# Side-chain swaps in a nanobody against a prophage protein

Target, a prophage protein: MKDLTLKFADRADFSAFMESIGYYDDESMQGDILIDVIGNVYKETGELTEDGEPVCVKEDGYFVNVRIINDAKKSSIFDKYAIVVEHQLRGWM

Starting nanobody: EVQLVESGGGLVQAGESLRLSCAASGSTGIINLMGWYRQPPGKQREGVAAIYYNGSTDYAESVKGRFAISKANAKNTVYLQMNSLRPEDTAVYYCKVNRGDWNYWGQGTQVTVSS

Predicted starting complex, target first:
Amino acid sequence: MKDLTLKFADRADFSAFMESIGYYDDESMQGDILIDVIGNVYKETGELTEDGEPVCVKEDGYFVNVRIINDAKKSSIFDKYAIVVEHQLRGWM
Amino acid sequence: EVQLVESGGGLVQAGESLRLSCAASGSTGIINLMGWYRQPPGKQREGVAAIYYNGSTDYAESVKGRFAISKANAKNTVYLQMNSLRPEDTAVYYCKVNRGDWNYWGQGTQVTVSS
Repeated sequence: MKDLTLKFADRADFSAFMESIGYYDDESMQGDILIDVIGNVYKETGELTEDGEPVCVKEDGYFVNVRIINDAKKSSIFDKYAIVVEHQLRGWM
Repeated sequence: EVQLVESGGGLVQAGESLRLSCAASGSTGIINLMGWYRQPPGKQREGVAAIYYNGSTDYAESVKGRFAISKANAKNTVYLQMNSLRPEDTAVYYCKVNRGDWNYWGQGTQVTVSS
């Protein structure tokens, strides 16, 4: 089992990729590659306003977590989009 | 086309439990993931727990050991059992369903934990 974080340019880029690999037409692939669409991600800059509120910016990209079950060699189809993160993006900044 | 009906929120005292439900209707395709997010007062929405198509689960570190996510596939329903609740768990809890390349969100249910 292997977890990856993917970064696409936008939703349409993600949709086109998933269609190109035939994901929705292949039940075996659907069982082996689990999808969690994160979408847009916001990150605190570390700065505060004068009122003490965190300053946040939107990260570029459209983010998707995948979990690959029982076949690590399928992970190579994601190599173009895979990024390194310290922890999974679960809507926490 | 996916409709979500959330229930189970409310006001409780610290140490008590609540169980949230979210039923998805109108879905005819594969639901990749069902999950729960929450938005504490004055904060951004954050992930709480998720259950994947195959039944595997993930949790935010702050809720591990206290919260349990589960699903009933025949009903397209996800549950969040919240035990040992703390005041910091106070938030609007949102159901998320990911079908295809779309996320669908519930309307939110308020959970308030008083000390």

The site spans the target's strand from Leu34 to Ile38, helical residues including Arg11, Tyr24 and Gln30, and a patch around Arg67, Arg90 and Trp92. The nanobody meets it mainly through its loops CDR1, CDR2 and CDR3. Numbering is sequential along each chain, not by an antibody scheme.

All structures and outcomes here are computed predictions, untested by experiment. Each variant is made from and compared with the working design, the best so far.

## N54F and G100P

Q: What do phenylalanine in CDR2 and proline in CDR3 do?

A: They are expected to reduce affinity sharply. Asn54 rests against target Leu34, while Gly100 grazes target Tyr24 and Val37. The variant cannot be placed reliably. Proline may restrict the loop, but either swap could be responsible.

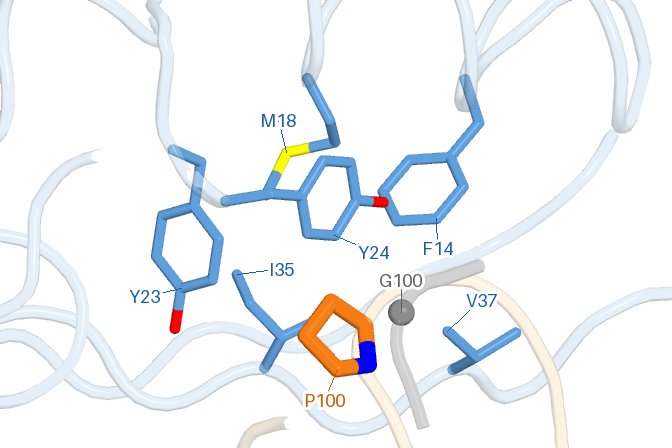
G100P near target Tyr24 and Val37, with the old side chain gray, the new one orange and target residues blue. These views use one predicted model apiece and draw its polar contacts as dashes; a bond that most other predictions lack is treated as absent in the text.

## N54D and N98V

Q: How does an acid at 54 fare alongside valine in CDR3?

A: The predicted effect is negative. Asn54 gains a charge beside target Leu34, and valine cannot make Asn98's hydrogen bond to the target's Val37 backbone. With no dependable pose, the cause stays open.

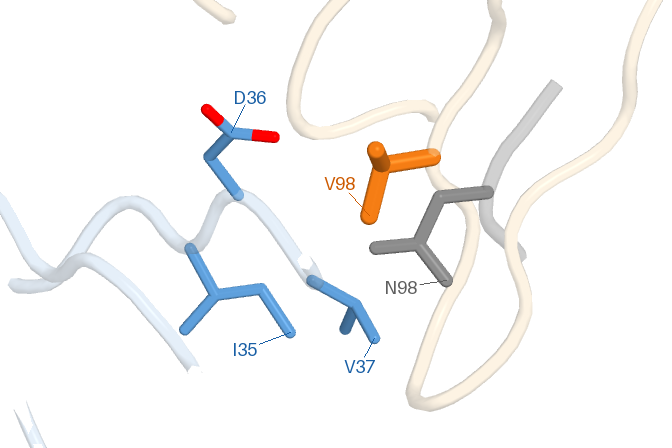
N98V beside target Ile35, Asp36 and Val37.

## N98V and G100E

Q: What if Val98 comes with glutamate at 100 instead?

A: This pair is expected to enhance affinity greatly and becomes the working design. Val98 keeps the packing against target Val37 without the hydrogen bond. Glu100 lies against target Tyr24 and makes a backbone hydrogen bond to it, where glycine hardly reached. Binder Ile30 also meets that tyrosine, though Tyr52 leaves target Arg67. Better coverage of nonpolar surface may explain the gain.

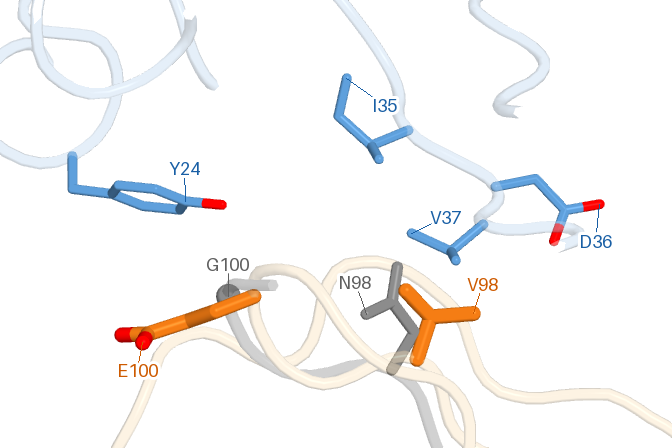
G100E and N98V with target Tyr24 and Val37.

## L33D and A50L

Q: What follows from aspartate in CDR1 and a larger side chain in CDR2?

A: The predicted effect is strongly negative, and no trustworthy pose emerges. Leu33 packs against target Asp36, so an acid there would plausibly be repelled. Ala50 only brushes target Trp92, but leucine might crowd it.

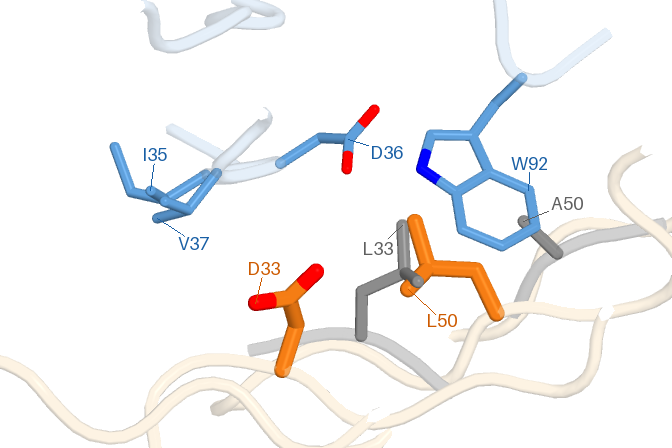
L33D and A50L with target Asp36 and Trp92.

## Y53N, D58Y, D101E and N103S

Q: How do these swaps across CDR2 and CDR3 fare?

A: They are expected to reduce affinity greatly. Beforehand, Tyr53 hydrogen-bonds to target Gln30, Asp58 and Asp101 form salt bridges with target Arg67 and Arg11 respectively, and Asn103 bonds to the target backbone at Val37 and Ile38. All these contacts are put at risk, but the variant's placement is too uncertain to show which fail.

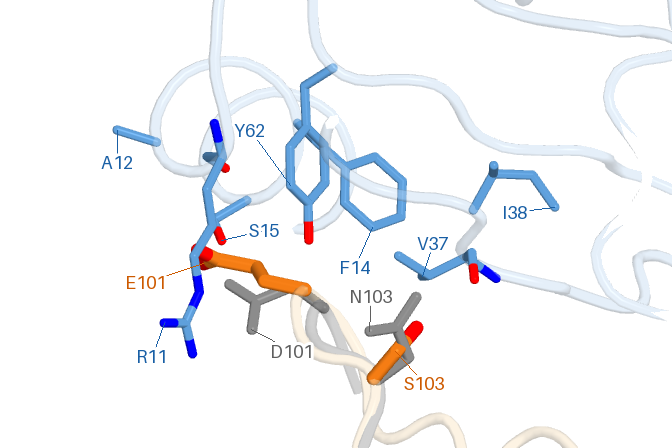
D101E and N103S near target Arg11 and Ile38, with the variant laid onto the earlier design's pose.

## N32R, Y52W, Y59L and V98N

Q: What happens when Asn98 returns, with swaps in CDR1 and CDR2?

A: The predicted effect is strongly negative. Trp52 covers more of the target than tyrosine did, and Asn98 regains its bond to target Val37. However, Arg32 only skims target Ile35, where asparagine packed, and binder Ile30, Tyr53 and Glu100 lose contacts with target Tyr24 or Gln30. Position 59 stays marginal. The long arginine may fit poorly, though it is not tested alone.

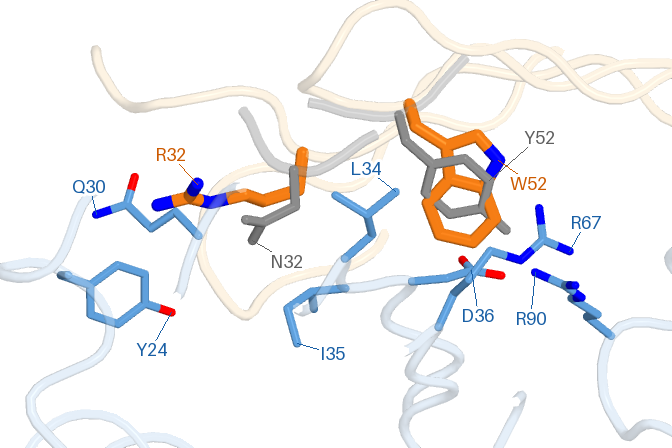
Y52W and N32R with target Leu34, Ile35 and Arg67.

## N32T and Y52W

Q: How does Trp52 do with threonine at CDR1 position 32?

A: The predicted effect is positive, and both swaps are carried forward. Thr32 keeps the packing on target Ile35 and adds a hydrogen bond to its backbone, suggesting that a short hydroxyl side chain suits this strand. Trp52 reaches beyond target Leu34 to Ile35, Asp36 and Arg67. These gains apparently outweigh Glu100's lost bond to target Tyr24.

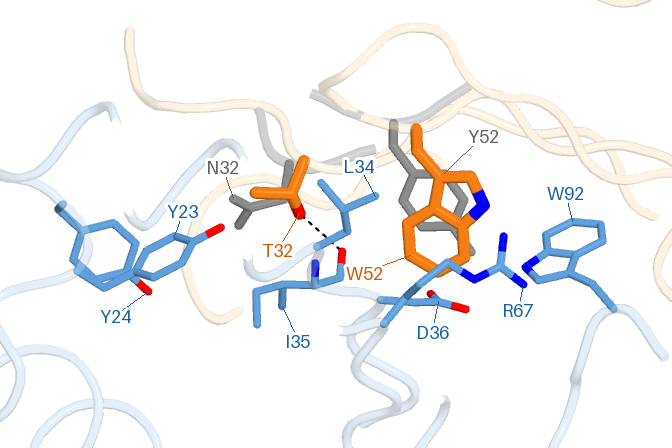
Y52W and N32T with target Leu34, Ile35 and Asp36.

## I30F and N54D

Q: What comes of an aromatic ring in CDR1 and an acid in CDR2?

A: The pair is expected to reduce affinity. Ile30 touches target Tyr24 and Gln30, whereas Phe30 retains only Gln30, and binder Tyr53 shifts from target Gln30 to Leu34. Asp54 still meets target Leu34, a nonpolar neighbour that may suit a charge poorly.

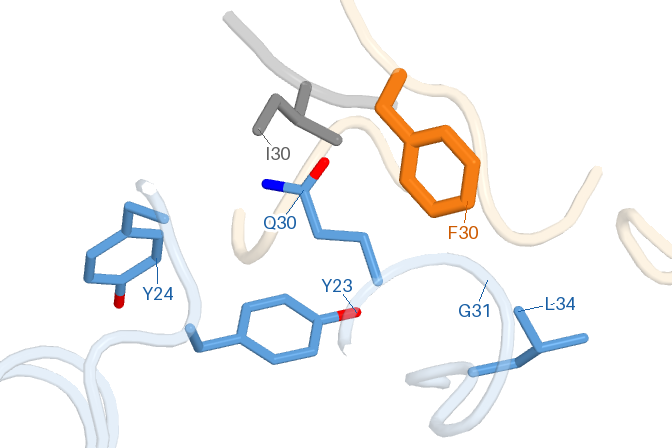
I30F near target Tyr24 and Gln30.

## D58N and W102Q

Q: What if amides replace a CDR2 acid and a CDR3 tryptophan?

A: The predicted effect is negative. Neutral Asn58 loses the salt bridge to target Arg67. Gln102 hydrogen-bonds to target Arg11 but lacks tryptophan's packing on target Tyr62. Binder Thr32 also lets go of target Ile35, and new contacts from Trp52 and Asn54 seem not to compensate.

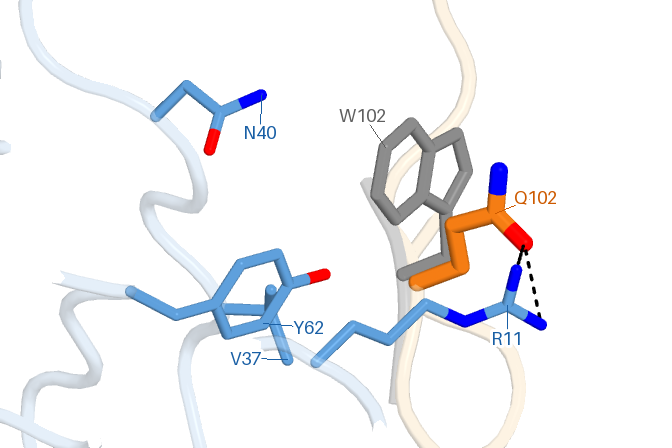
W102Q with target Arg11 and Tyr62.

## S56G and D101E

Q: How do glycine in CDR2 and a longer acid in CDR3 fare?

A: They are expected to reduce affinity. Ser56 has little contact to lose. Glu101 packs much as aspartate does but loses the salt bridge to target Arg11 and the hydrogen bond to target Ser15. This suggests that reach matters as well as charge, although glycine may also loosen CDR2.

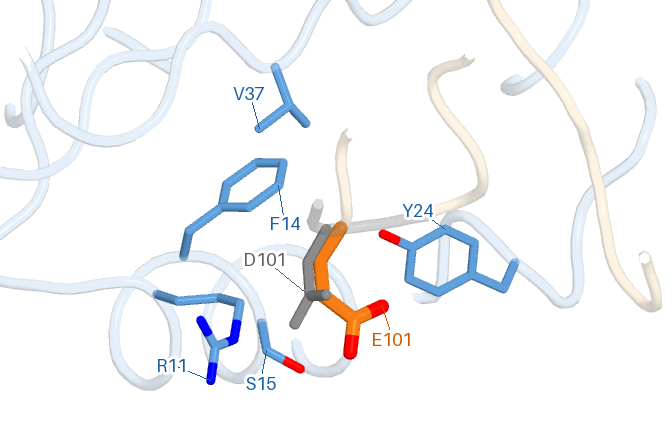
D101E with target Arg11, Phe14 and Ser15.

## I30K and D58A

Q: What results from adding a charge in CDR1 and removing one in CDR2?

A: The predicted effect is negative. Lys30 keeps no lasting hold where isoleucine met target Tyr24 and Gln30. Ala58 touches target Trp92 but cannot pair with target Arg67. Binder Thr32 also disengages from target Ile35, so several losses may contribute.

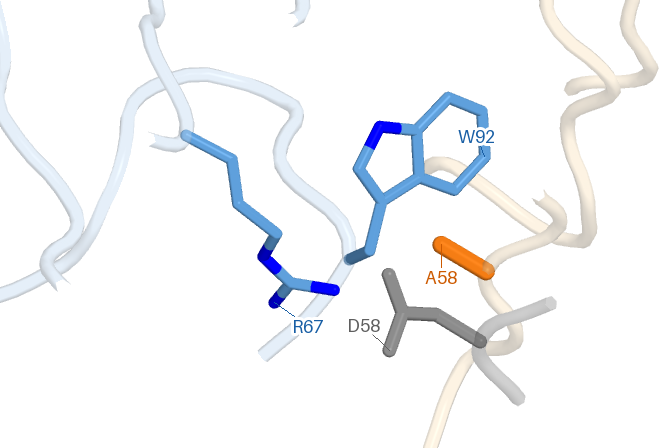
D58A with target Arg67 and Trp92.

## I30V, W52Y, Y53I and Y59L

Q: What do smaller side chains across CDR1 and CDR2 do?

A: Together they are expected to enhance affinity, giving the next working design. Val30 keeps target Tyr24 but drops Gln30, Tyr52 retains only target Leu34, and Ile53 still meets target Gln30. Leu59, like tyrosine, scarcely reaches target Trp92. The gains lie elsewhere: binder Leu33 packs on that tryptophan, Ala60 bonds to it backbone to backbone, and Glu100 recovers its bond to target Tyr24. Less bulk may let the nanobody settle better.

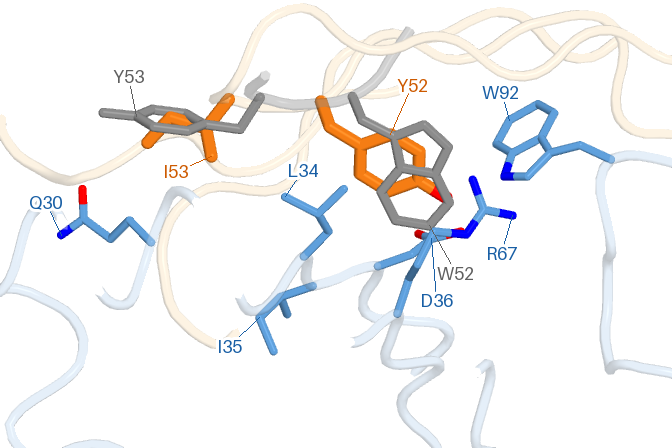
W52Y and Y53I with target Gln30 and Leu34.

## L33H, Y52L, I53L and D101E

Q: How does this combination across all three loops fare?

A: The predicted effect is strongly negative, with no reliable placement. Polar histidine replaces a leucine lying against target Asp36 and Trp92, while positions 52 and 53 change shape beside target Leu34 and Gln30. Glu101 may again forfeit the salt bridge to target Arg11.

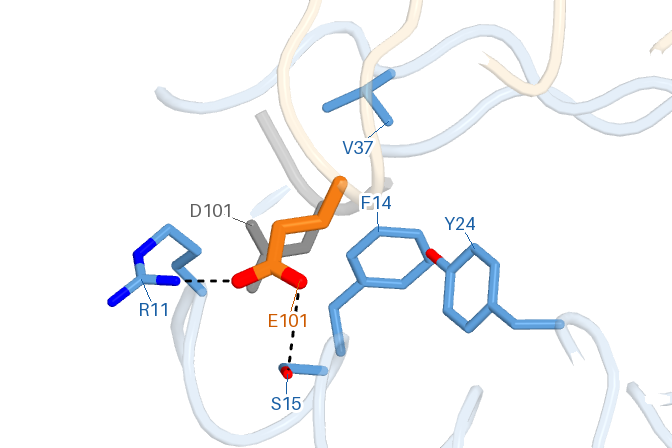
D101E near target Arg11 and Ser15.

## T32Y, N54S, L59G and D101Y

Q: What about tyrosines in CDR1 and CDR3, with smaller residues in CDR2?

A: These swaps are expected to reduce affinity severely. Thr32 bonds to target Ile35, and Asp101 to target Arg11 and Ser15. Bulky rings probably cannot reproduce those close polar contacts, but the pose is too uncertain to confirm this or to judge the CDR2 swaps.

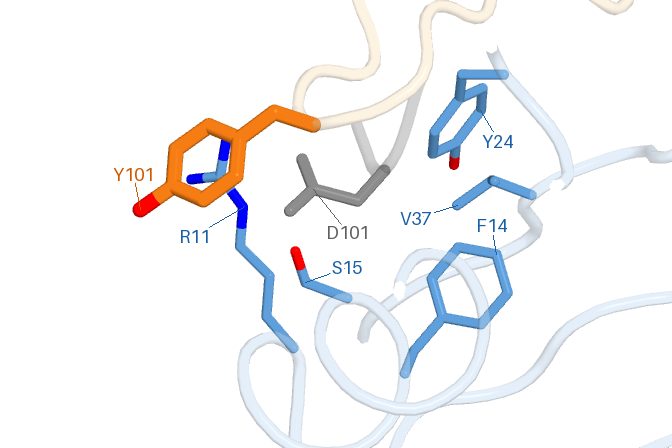
D101Y near target Arg11 and Phe14, with the variant laid onto the earlier design's pose.

## V98D and E100G

Q: What if an acid moves along CDR3 from 100 to 98?

A: The predicted effect is negative. Asp98 hydrogen-bonds to the target's Val37 backbone but sits near target Asp36, which likely repels it. Gly100 keeps the backbone bond to target Tyr24 without glutamate's packing, and binder Thr32 loses hold of target Ile35.

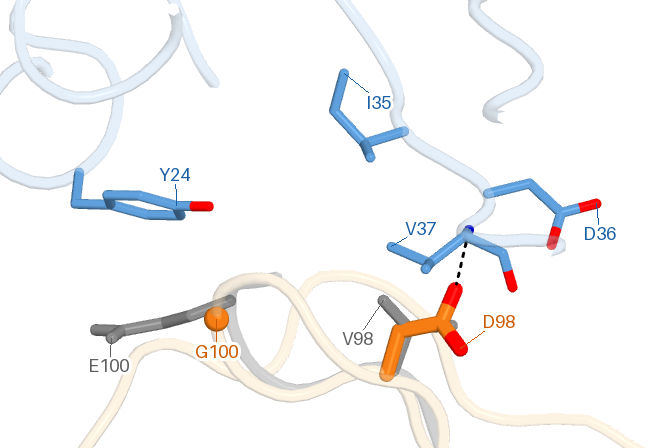
V98D and E100G with target Tyr24, Asp36 and Val37.

## I53N and L59V

Q: What do asparagine and valine do at these CDR2 positions?

A: The predicted effect is roughly neutral, so the working design stays. Asn53 largely gives up isoleucine's packing on target Gln30, which binder Val30 picks up. Val59 loses an already faint contact with target Trp92. Neither original contact appears essential.

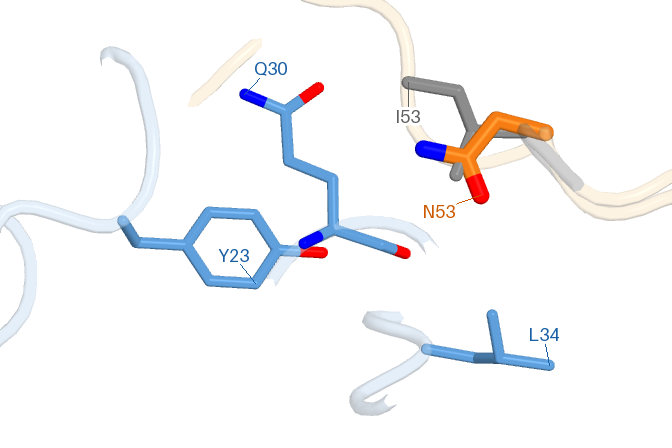
I53N near target Tyr23, Gln30 and Leu34.

## T32N, A50P, I53V and N54R

Q: What happens when Asn32 returns and CDR2 gains proline, valine and arginine?

A: The variant is expected to reduce affinity greatly. Thr32's bond to target Ile35 is at stake, as is the packing of Ala50, Ile53 and Asn54 on target Trp92, Gln30 and Leu34 respectively. Proline may distort the backbone, but without a credible pose the contacts cannot settle the cause.

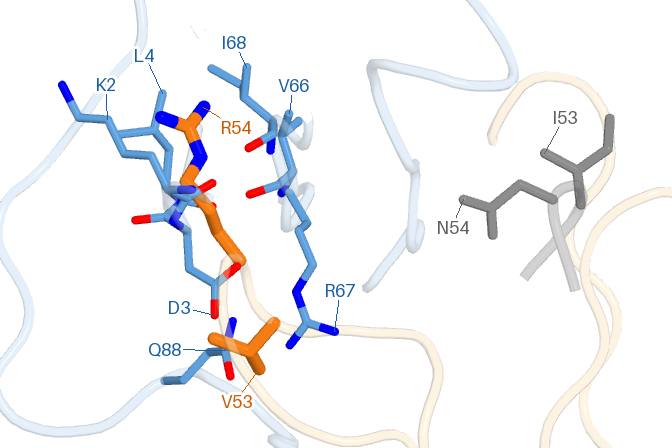
N54R and I53V near target Val66, Arg67 and Ile68, with the variant laid onto the earlier design's pose.

## The resulting design

The best design comes from the I30V, W52Y, Y53I and Y59L variant. Relative to the start it carries I30V, N32T, Y53I, Y59L, N98V and G100E. It is predicted to bind far better, with a confidently modelled interface.

Final nanobody: EVQLVESGGGLVQAGESLRLSCAASGSTGVITLMGWYRQPPGKQREGVAAIYINGSTDLAESVKGRFAISKANAKNTVYLQMNSLRPEDTAVYYCKVVREDWNYWGQGTQVTVSS

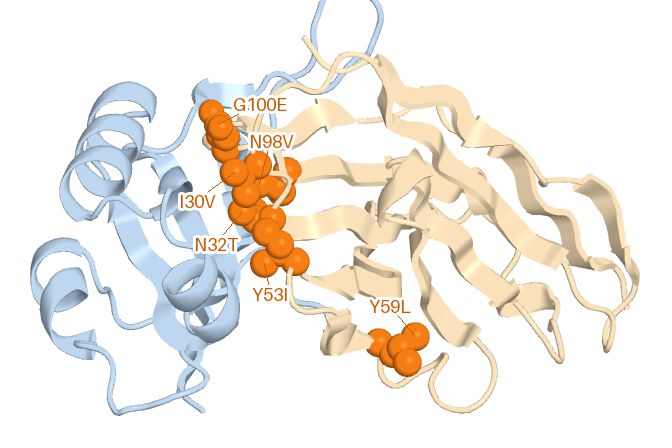
The final complex, with the target pale blue, the binder pale orange and side chains that differ from the start as orange spheres.

## What this target wants

Along the target's strand, the predictions favor backbone hydrogen bonds from binder Thr32, Lys96 and Asn103, with Lys96 also pairing with target Asp36 and nonpolar Val98 covering target Val37. They favor aspartates at binder positions 58 and 101, facing target Arg67 and Arg11.

Packing completes the modelled interface: Val30 and Glu100 on target Tyr24, aromatic Trp102 on target Arg11 and Tyr62, and Leu33, framework Tyr37 and small Ala50 around target Trp92. Target Leu34 is met by Asn54 and a ring at 52, either tyrosine or tryptophan. Binder positions 53 and 59 look more tolerant.

The predictions disfavor acids at 33 or 98 near target Asp36, neutralizing Asp58, lengthening Asp101, bulky residues at 30 or 32, and proline at 50 or 100. Because the swaps always come in groups, each preference remains an inference.